# Side-chain chemistry of a minibinder against a retrotransposon gag domain

A surface that mixes hydrocarbon with polar groups poses a double problem: a binder must cover the nonpolar patches without stranding charges or hydrogen-bonding groups away from water. The largely helical site examined here, on a retrotransposon gag domain-containing protein from Buddleja alternifolia, was such a surface. All structures and binding outcomes were computed, not measured.

Target sequence, possibly one domain of the protein: MQNFEFHFASKRKYAKSITHLFGIRQKDDENLRSFVDHFNDEALDVQGLTNEIKINLMINVLKMGPFANALIRGRPFDMEKLMVVAQKYIYVEEINELKREGRRVQKQLKDKAPETNQS

Starting minibinder, 93 residues: MDALEEIKELYEEFKEKVEEYGSEEARLNFERHFWLFFAFGEHDEELAEKILEAIERRIEEKGEGDPLSFAYDMQDIQKEVAKALEEEEEEEE

The two are predicted to dock like this:
Amino acid sequence: MQNFEFHFASKRKYAKSITHLFGIRQKDDENLRSFVDHFNDEALDVQGLTNEIKINLMINVLKMGPFANALIRGRPFDMEKLMVVAQKYIYVEEINELKREGRRVQKQLKDKAPETNQS
Amino acid sequence: MDALEEIKELYEEFKEKVEEYGSEEARLNFERHFWLFFAFGEHDEELAEKILEAIERRIEEKGEGDPLSFAYDMQDIQKEVAKALEEEEEEEE
């Protein structure tokens, strides 16, 4: 058999560090920029992490949604392409959040208190 | 070695079932999990063996049944493999 190089114990350091990346999963209420920044920072600490593994892992730990679906339908070959797609989705998400924050603040100023128990 | 090839064969077999019976979301989730298994299996034969063993155990317990249910089981398999790797790191230090 061929892949004898993969039996070297020293290469297991890559696998040990990758468990840290599995602990980084996008939460339902976590914005995309925060998640992407956190994932990239943690990935810098993993030596020998190939772009293939990094790309597939990031796609795997995203919550299912428009961004994850786009990456799965058109899987990027490198991190530069992945980040181009990510910046587009981050931008849209931040614009929408700013609009929601503006509406929420204006409602609170008008009412002086939140109206949370209507349902 | 043979583990990675068997994982690839399972992928092709299940892909046909997911395409026939699954939703687009199930297909996408299925694809991303196998892509990760391939990447790990190419770089570490022991990982490929652990992944294959977990897949085979799920097939014995639940059968090849609903492709969507299998895709979510693969996420649990991924977490089990990750935890086993973390335990090995602690032991080696």
């Amino acid at each position: 058999m061929q892949n004898f190089e993969f039996h070297f114990a020293s290469k297991r350091k890559y696998a040990k560090s990758i468990t840290h990346l599995f602990g980084i999963r996008q939460k339902d209420d976590e914005n995309l920029r925060s998640f992407v920044d956190h994932f990239n920072d943690e990935a810098l600490d993993v030596q020998g992490l190939t772009n293939e593994i990094k790309i597939n892992l990031m796609i795997n730990v995203l919550k299912m949604g428009p961004f994850a679906n786009a990456l799965i339908r058109g899987r990027p070959f490198d991190m530069e392409k992945l980040m181009v797609v990510a910046q587009k989705y981050i931008y849209v998400e931040e614009i929408n959040e700013l609009k929601r924050e503006g509406r929420r603040v204006q409602k609170q100023l008008k009412d002086k208190a939140p109206e949370t128990n209507q349902s | 070695m043979d583990a990675l090839e068997e994982i690839k064969e399972l992928y092709e077999e299940f892909k046909e079932k997911v395409e026939e019976y699954g939703s687009e979301e199930a297909r996408l989730n299925f694809e991303r999990h196998f892509w990760l298994f391939f990447a790990f299996g190419e770089h570490d034969e022991e990982l490929a063996e652990k992944i294959l063993e977990a897949i085979e155990r799920r097939i014995e317990e639940k059968g090849e049944g609903d492709p969507l249910s299998f895709a979510y089981d693969m996420q649990d398999i991924q977490k089990e493999v990750a935890k086993a790797l973390e335990e090995e790191e602690e032991e080696e230090e």

The binder faced the target mainly through helices 2 and 4. Each round mutated the incumbent, the best design up to that point, and was judged against it.

## The nonpolar surface and its margins

Round 1 introduced Trp35Asn in helix 2, where the indole had rested on the target's Ile72 and Arg75. The model predicted improved binding, and the variant became the incumbent. The asparagine only grazed target Asn56 and Arg75, so new contacts did not explain the gain; a bulky ring may have fitted poorly in these partly polar surroundings.

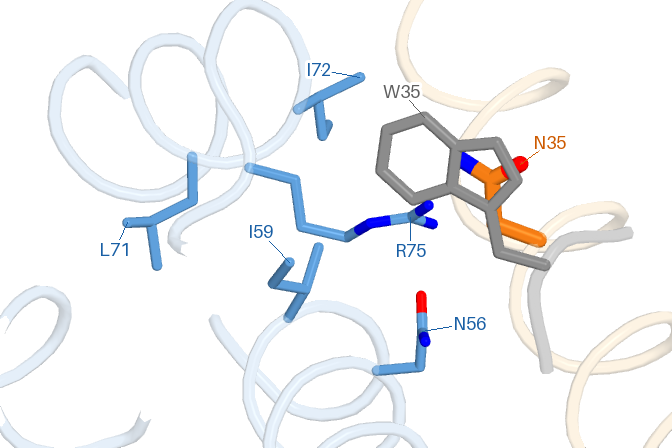
Trp35Asn near target Asn56, Ile72 and Arg75, with the old side chain gray, the new one orange and target residues blue. These views use one predicted model apiece and draw its polar contacts as dashes; the description keeps to bonds found in a majority of the models.

In round 2, Glu89Ile replaced a helix 4 carboxylate lying against target Lys16. The mutation appeared to compromise predicted binding and was discarded. Isoleucine met target Lys11 and Arg12 instead, a basic neighbourhood that probably suited an acid better.

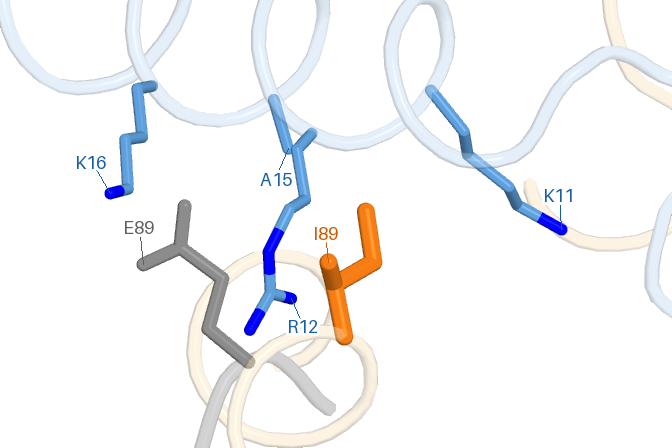
Glu89Ile with target Lys11, Arg12, Ala15 and Lys16.

Round 3 tested Phe40Val, removing a helix 2 ring that covered target Ile18, Phe22, Ile53 and Leu57. The binder was expected to bind about as before, and the incumbent stayed. Valine retained only a light touch on target Ile53, suggesting that the ring contributed less than its reach implied.

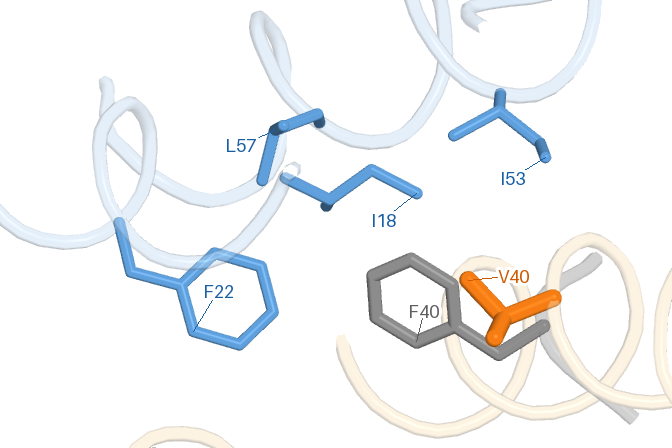
Phe40Val with target Ile18, Phe22, Ile53 and Leu57.

One turn away, round 4 made Leu36Ala, shortening a side chain nestled among target Phe22, Asn56, Leu57 and Asn60. Against the incumbent, it was predicted to bind far worse. Alanine reached only target Asn60, presumably leaving the nonpolar surface of Phe22 and Leu57 poorly covered.

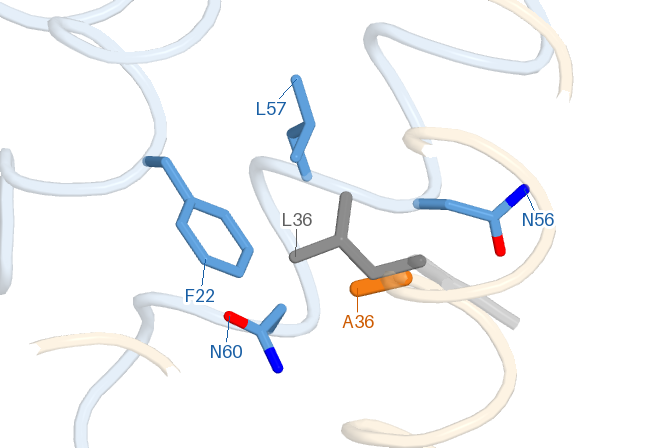
Leu36Ala with target Phe22, Asn56, Leu57 and Asn60.

## The region around target Ile72 and Arg73

Round 5 placed Leu28Arg in helix 2, where leucine lay across target Asn69, Ile72 and Arg73. The variant's modelled hold on the target was much weaker, and no reliable binding arrangement emerged. Lost nonpolar contact and repulsion from target Arg73 were both plausible causes.

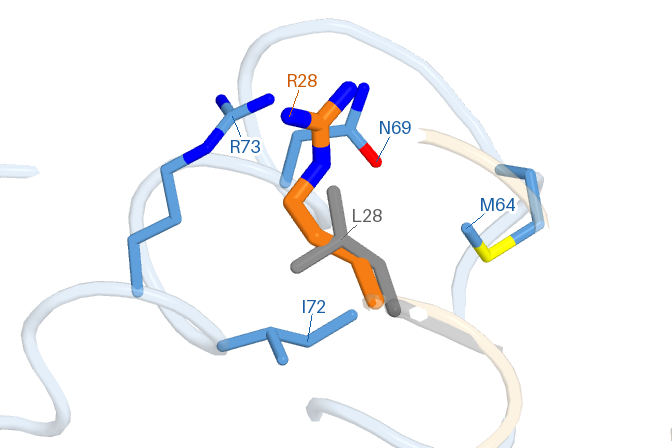
Leu28Arg, overlaid on the earlier design's pose, with target Met64, Asn69, Ile72 and Arg73.

Round 6 put the opposite charge on the same spot with Leu28Asp. The calculation indicated severely impaired binding, again without a dependable pose. Since neither charge was tolerated, the likelier common cause was the loss of leucine's hydrophobic fit against target Ile72.

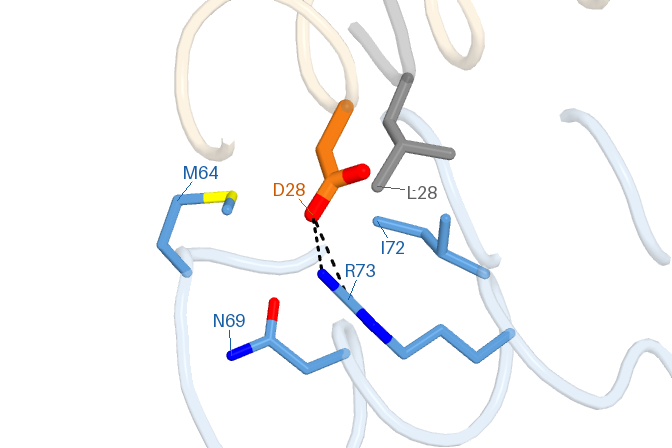
Leu28Asp with target Met64, Asn69, Ile72 and Arg73.

In round 7, Glu24Ser removed the helix 2 glutamate that formed a salt bridge with target Arg73. The change appeared neutral for predicted binding and was not adopted. Serine scarcely reached the arginine, implying that the ion pair had been worth little, as is common where water competes for both charges.

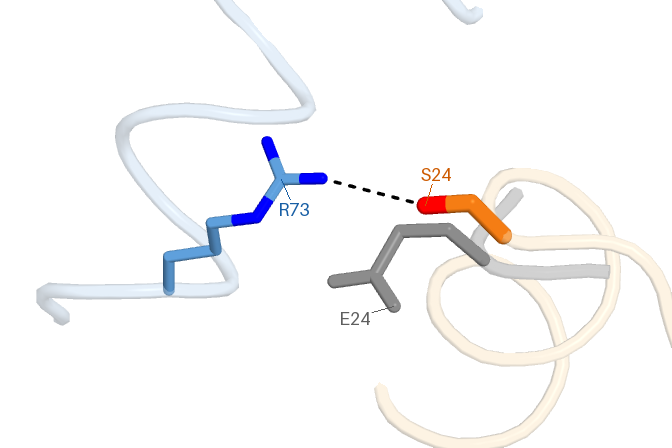
Glu24Ser beside target Arg73.

## Helix 2 and its neighbours across target Asn60

Round 8 examined Arg32Tyr. This helix 2 arginine hydrogen-bonded to the backbone of target Ile59, Asn60 and Leu62, while also lying against Met64 and Ile72. The binder was now expected to bind far less readily, and it could not be placed with confidence. A rigid phenol probably could not replace a guanidinium group donating to the carbonyls at the end of a helix.

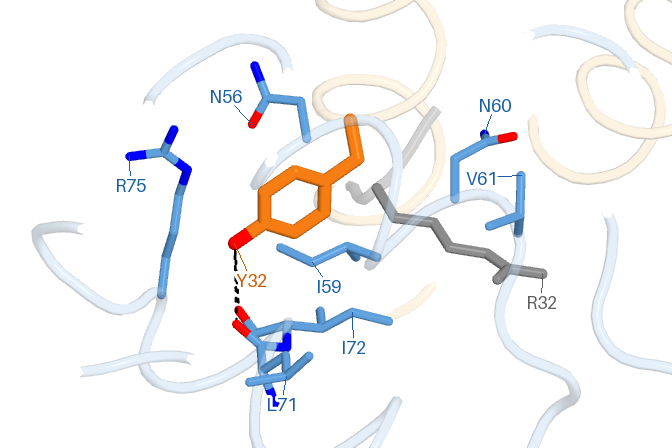
Arg32Tyr with target Asn56, Ile59, Asn60, Val61 and Ile72.

With Leu36Gln, round 9 put an amide where leucine contacted target Phe22, Asn56, Leu57 and Asn60. Predicted binding was far worse than the incumbent's, and the pose was uncertain. Together with the alanine result, this suggested that the position needed nonpolar bulk, despite the target asparagines nearby.

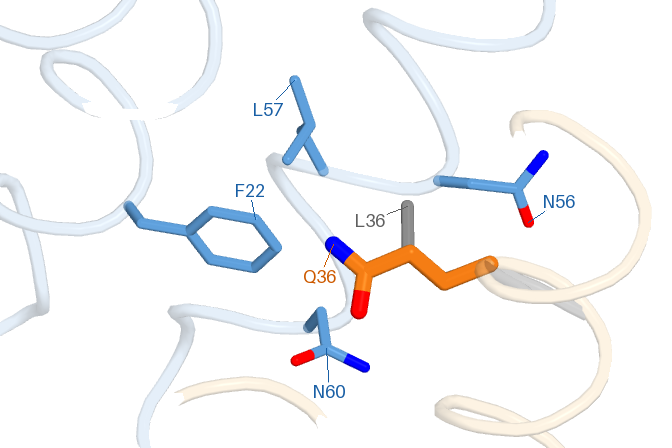
Leu36Gln, overlaid on the earlier design's pose, with target Phe22, Asn56, Leu57 and Asn60.

Round 10 made Glu31Gly at a helix 2 position that only brushed target Ile72. The computed hold on the target weakened greatly, with no trustworthy arrangement of the complex. So slight a contact could not explain this; glycine may have destabilised the helix directly beside the binder's Arg32.

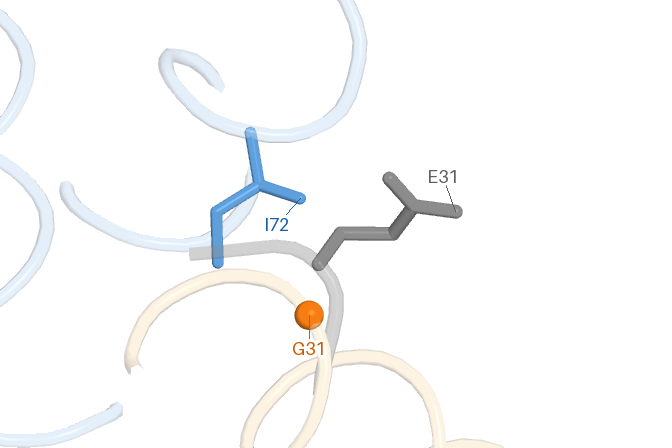
Glu31Gly near target Ile72.

Round 11 combined Phe40Ser + Gln78Ser. The phenylalanine covered the target patch of Ile18, Phe22, Ile53 and Leu57, while the helix 4 glutamine leaned on target Phe22 and hydrogen-bonded to Asn60. The model predicted badly impaired binding and gave no secure pose. The short, polar serines may have uncovered target Phe22 from both sides, although neither could be blamed individually.

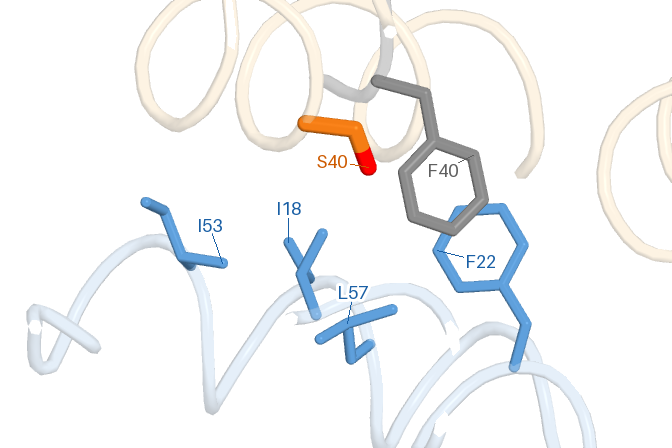
Phe40Ser with target Ile18, Phe22, Ile53 and Leu57.

In round 12, Ala39Val + Glu46Arg altered a helix 2 alanine touching target Glu52 and a helix 3 glutamate salt-bridged to target Lys11. The pair appeared to reduce predicted binding and was dropped. Valine contacted target Ile53 and Asn56, whereas arginine found no stable partner. The lost ion pair or crowding by valine could have been responsible.

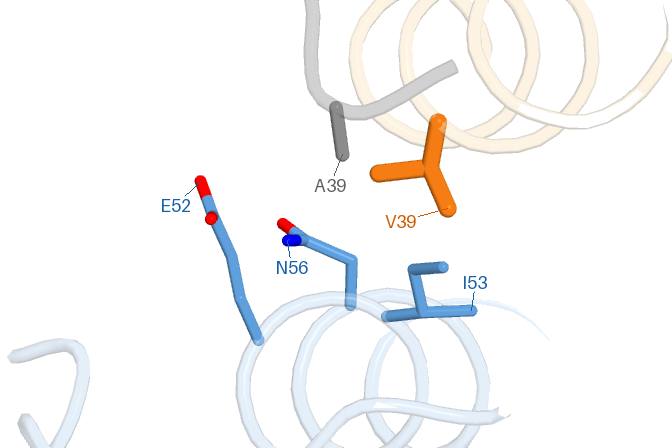
Ala39Val with target Glu52, Ile53 and Asn56.

Round 13 introduced Leu36Glu, setting a carboxylate where leucine met target Phe22, Leu57 and the flanking asparagines. The binder was expected to engage the target much less readily, and no convincing pose was found. Like alanine and glutamine, glutamate presumably could not supply leucine's hydrophobic packing, and burying its charge would have added a further cost.

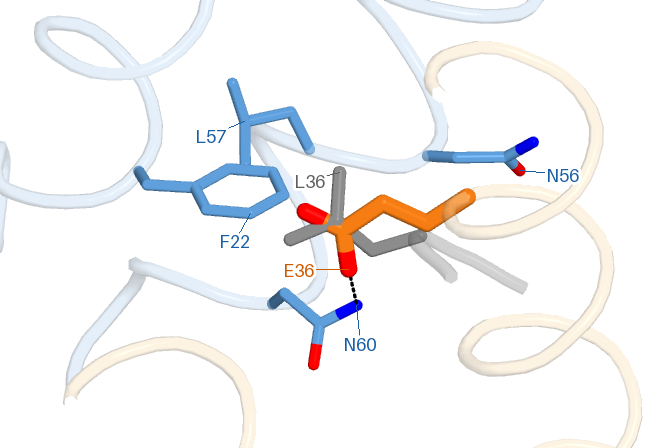
Leu36Glu with target Phe22, Asn56, Leu57 and Asn60.

## The contacts around target Phe22 and Asn60

Round 14 tested Gln78Lys, replacing the helix 4 amide that touched target Phe22 and hydrogen-bonded to Asn60. The variant was predicted to bind better than the incumbent and succeeded it. Lysine kept both interactions, and binder Val81 reached target Phe22, though some helix 2 contacts were lost. The contacts did not settle the cause, but a longer hydrocarbon stem ending in a charged donor may have suited the ring and amide better.

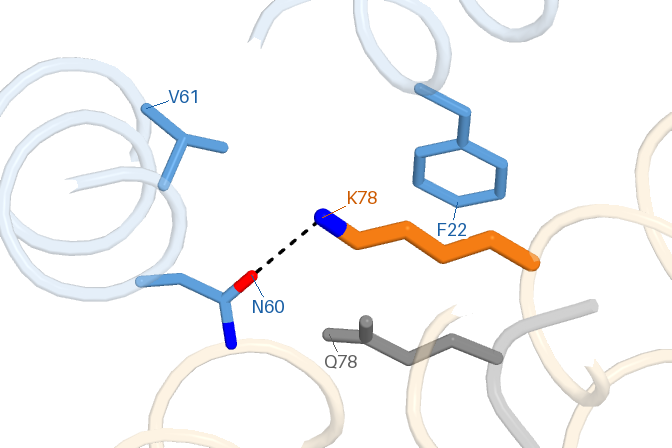
Gln78Lys with target Phe22, Asn60 and Val61.

Round 15 paired Phe40Val + Leu47Lys. The phenylalanine now touched target Ile18, Phe22 and Ile53, and the helix 3 leucine skimmed target Tyr14. The modelled hold on the target was stronger, and both mutations were carried forward. Valine contacted target Ile18 and Ile53, while Lys47 just reached Ile18. Binder Leu36 regained target Phe22, and Lys78 added a hydrogen bond to that residue's backbone, suggesting a subtle reseating. Phe40Val alone had been neutral, but in an earlier background, so the gain could not be assigned to either mutation.

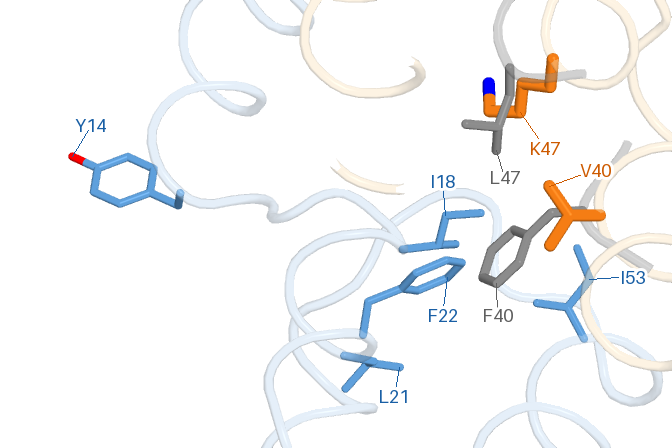
Phe40Val + Leu47Lys with target Tyr14, Ile18, Leu21, Phe22 and Ile53.

In round 16, Arg32Ile replaced the side chain that hydrogen-bonded to the backbone of target Ile59, Asn60 and Leu62. The model predicted greatly impaired binding, and the incumbent stood. Isoleucine still touched target Ile59, Asn60 and Ile72, but the hydrogen bonds vanished, as did binder His33's bond to Asn60. As with tyrosine, bulk apparently could not substitute for arginine's reach and donors.

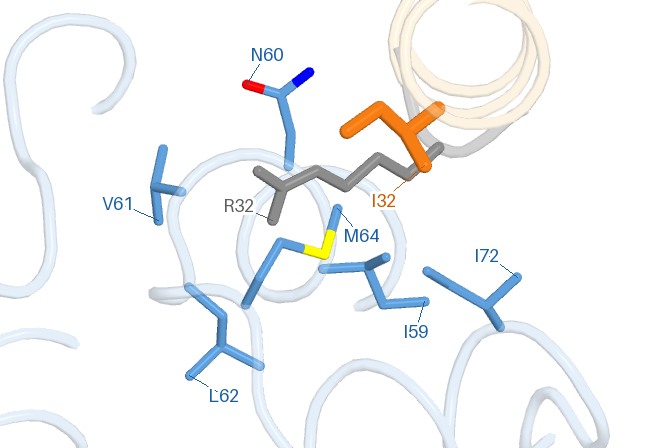
Arg32Ile with target Ile59, Asn60, Leu62, Met64 and Ile72.

## What the target asked of a binder

The best design carried Trp35Asn + Phe40Val + Leu47Lys + Gln78Lys. It was predicted to bind far better than the starting design, through a confidently modelled interface.

Final sequence: MDALEEIKELYEEFKEKVEEYGSEEARLNFERHFNLFFAVGEHDEEKAEKILEAIERRIEEKGEGDPLSFAYDMQDIKKEVAKALEEEEEEEE

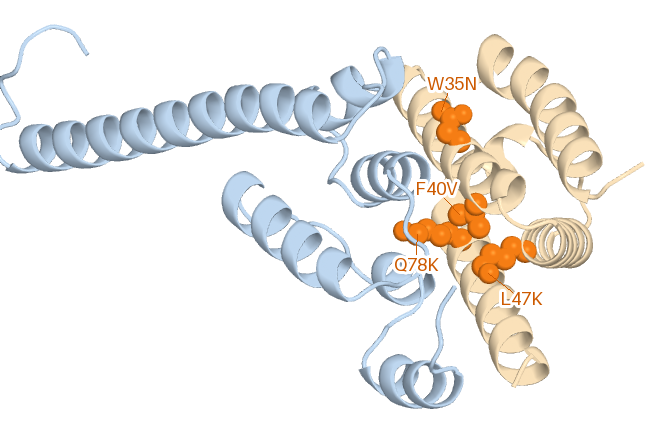
The final complex, with the target pale blue, the binder pale orange and side chains that differ from the start as orange spheres.

The predictions favored an interface carried by helix 2, with leucine at binder position 28 against target Ile72, arginine at 32 bonding to the backbone of target Ile59, Asn60 and Leu62, and leucine at 36 against target Phe22 and Leu57. On helix 4, they favored lysine at 78, spanning target Phe22 and Asn60, and glutamate over isoleucine at 89. Large rings were dispensable: asparagine was preferred at 35, and valine sufficed at 40, where it accompanied lysine at 47. The salt bridge from position 24 was optional.

The predictions argued against charge at 28, small or polar side chains at 36, tyrosine or isoleucine at 32, and glycine at 31. They also disfavored the pairs Phe40Ser + Gln78Ser and Ala39Val + Glu46Arg.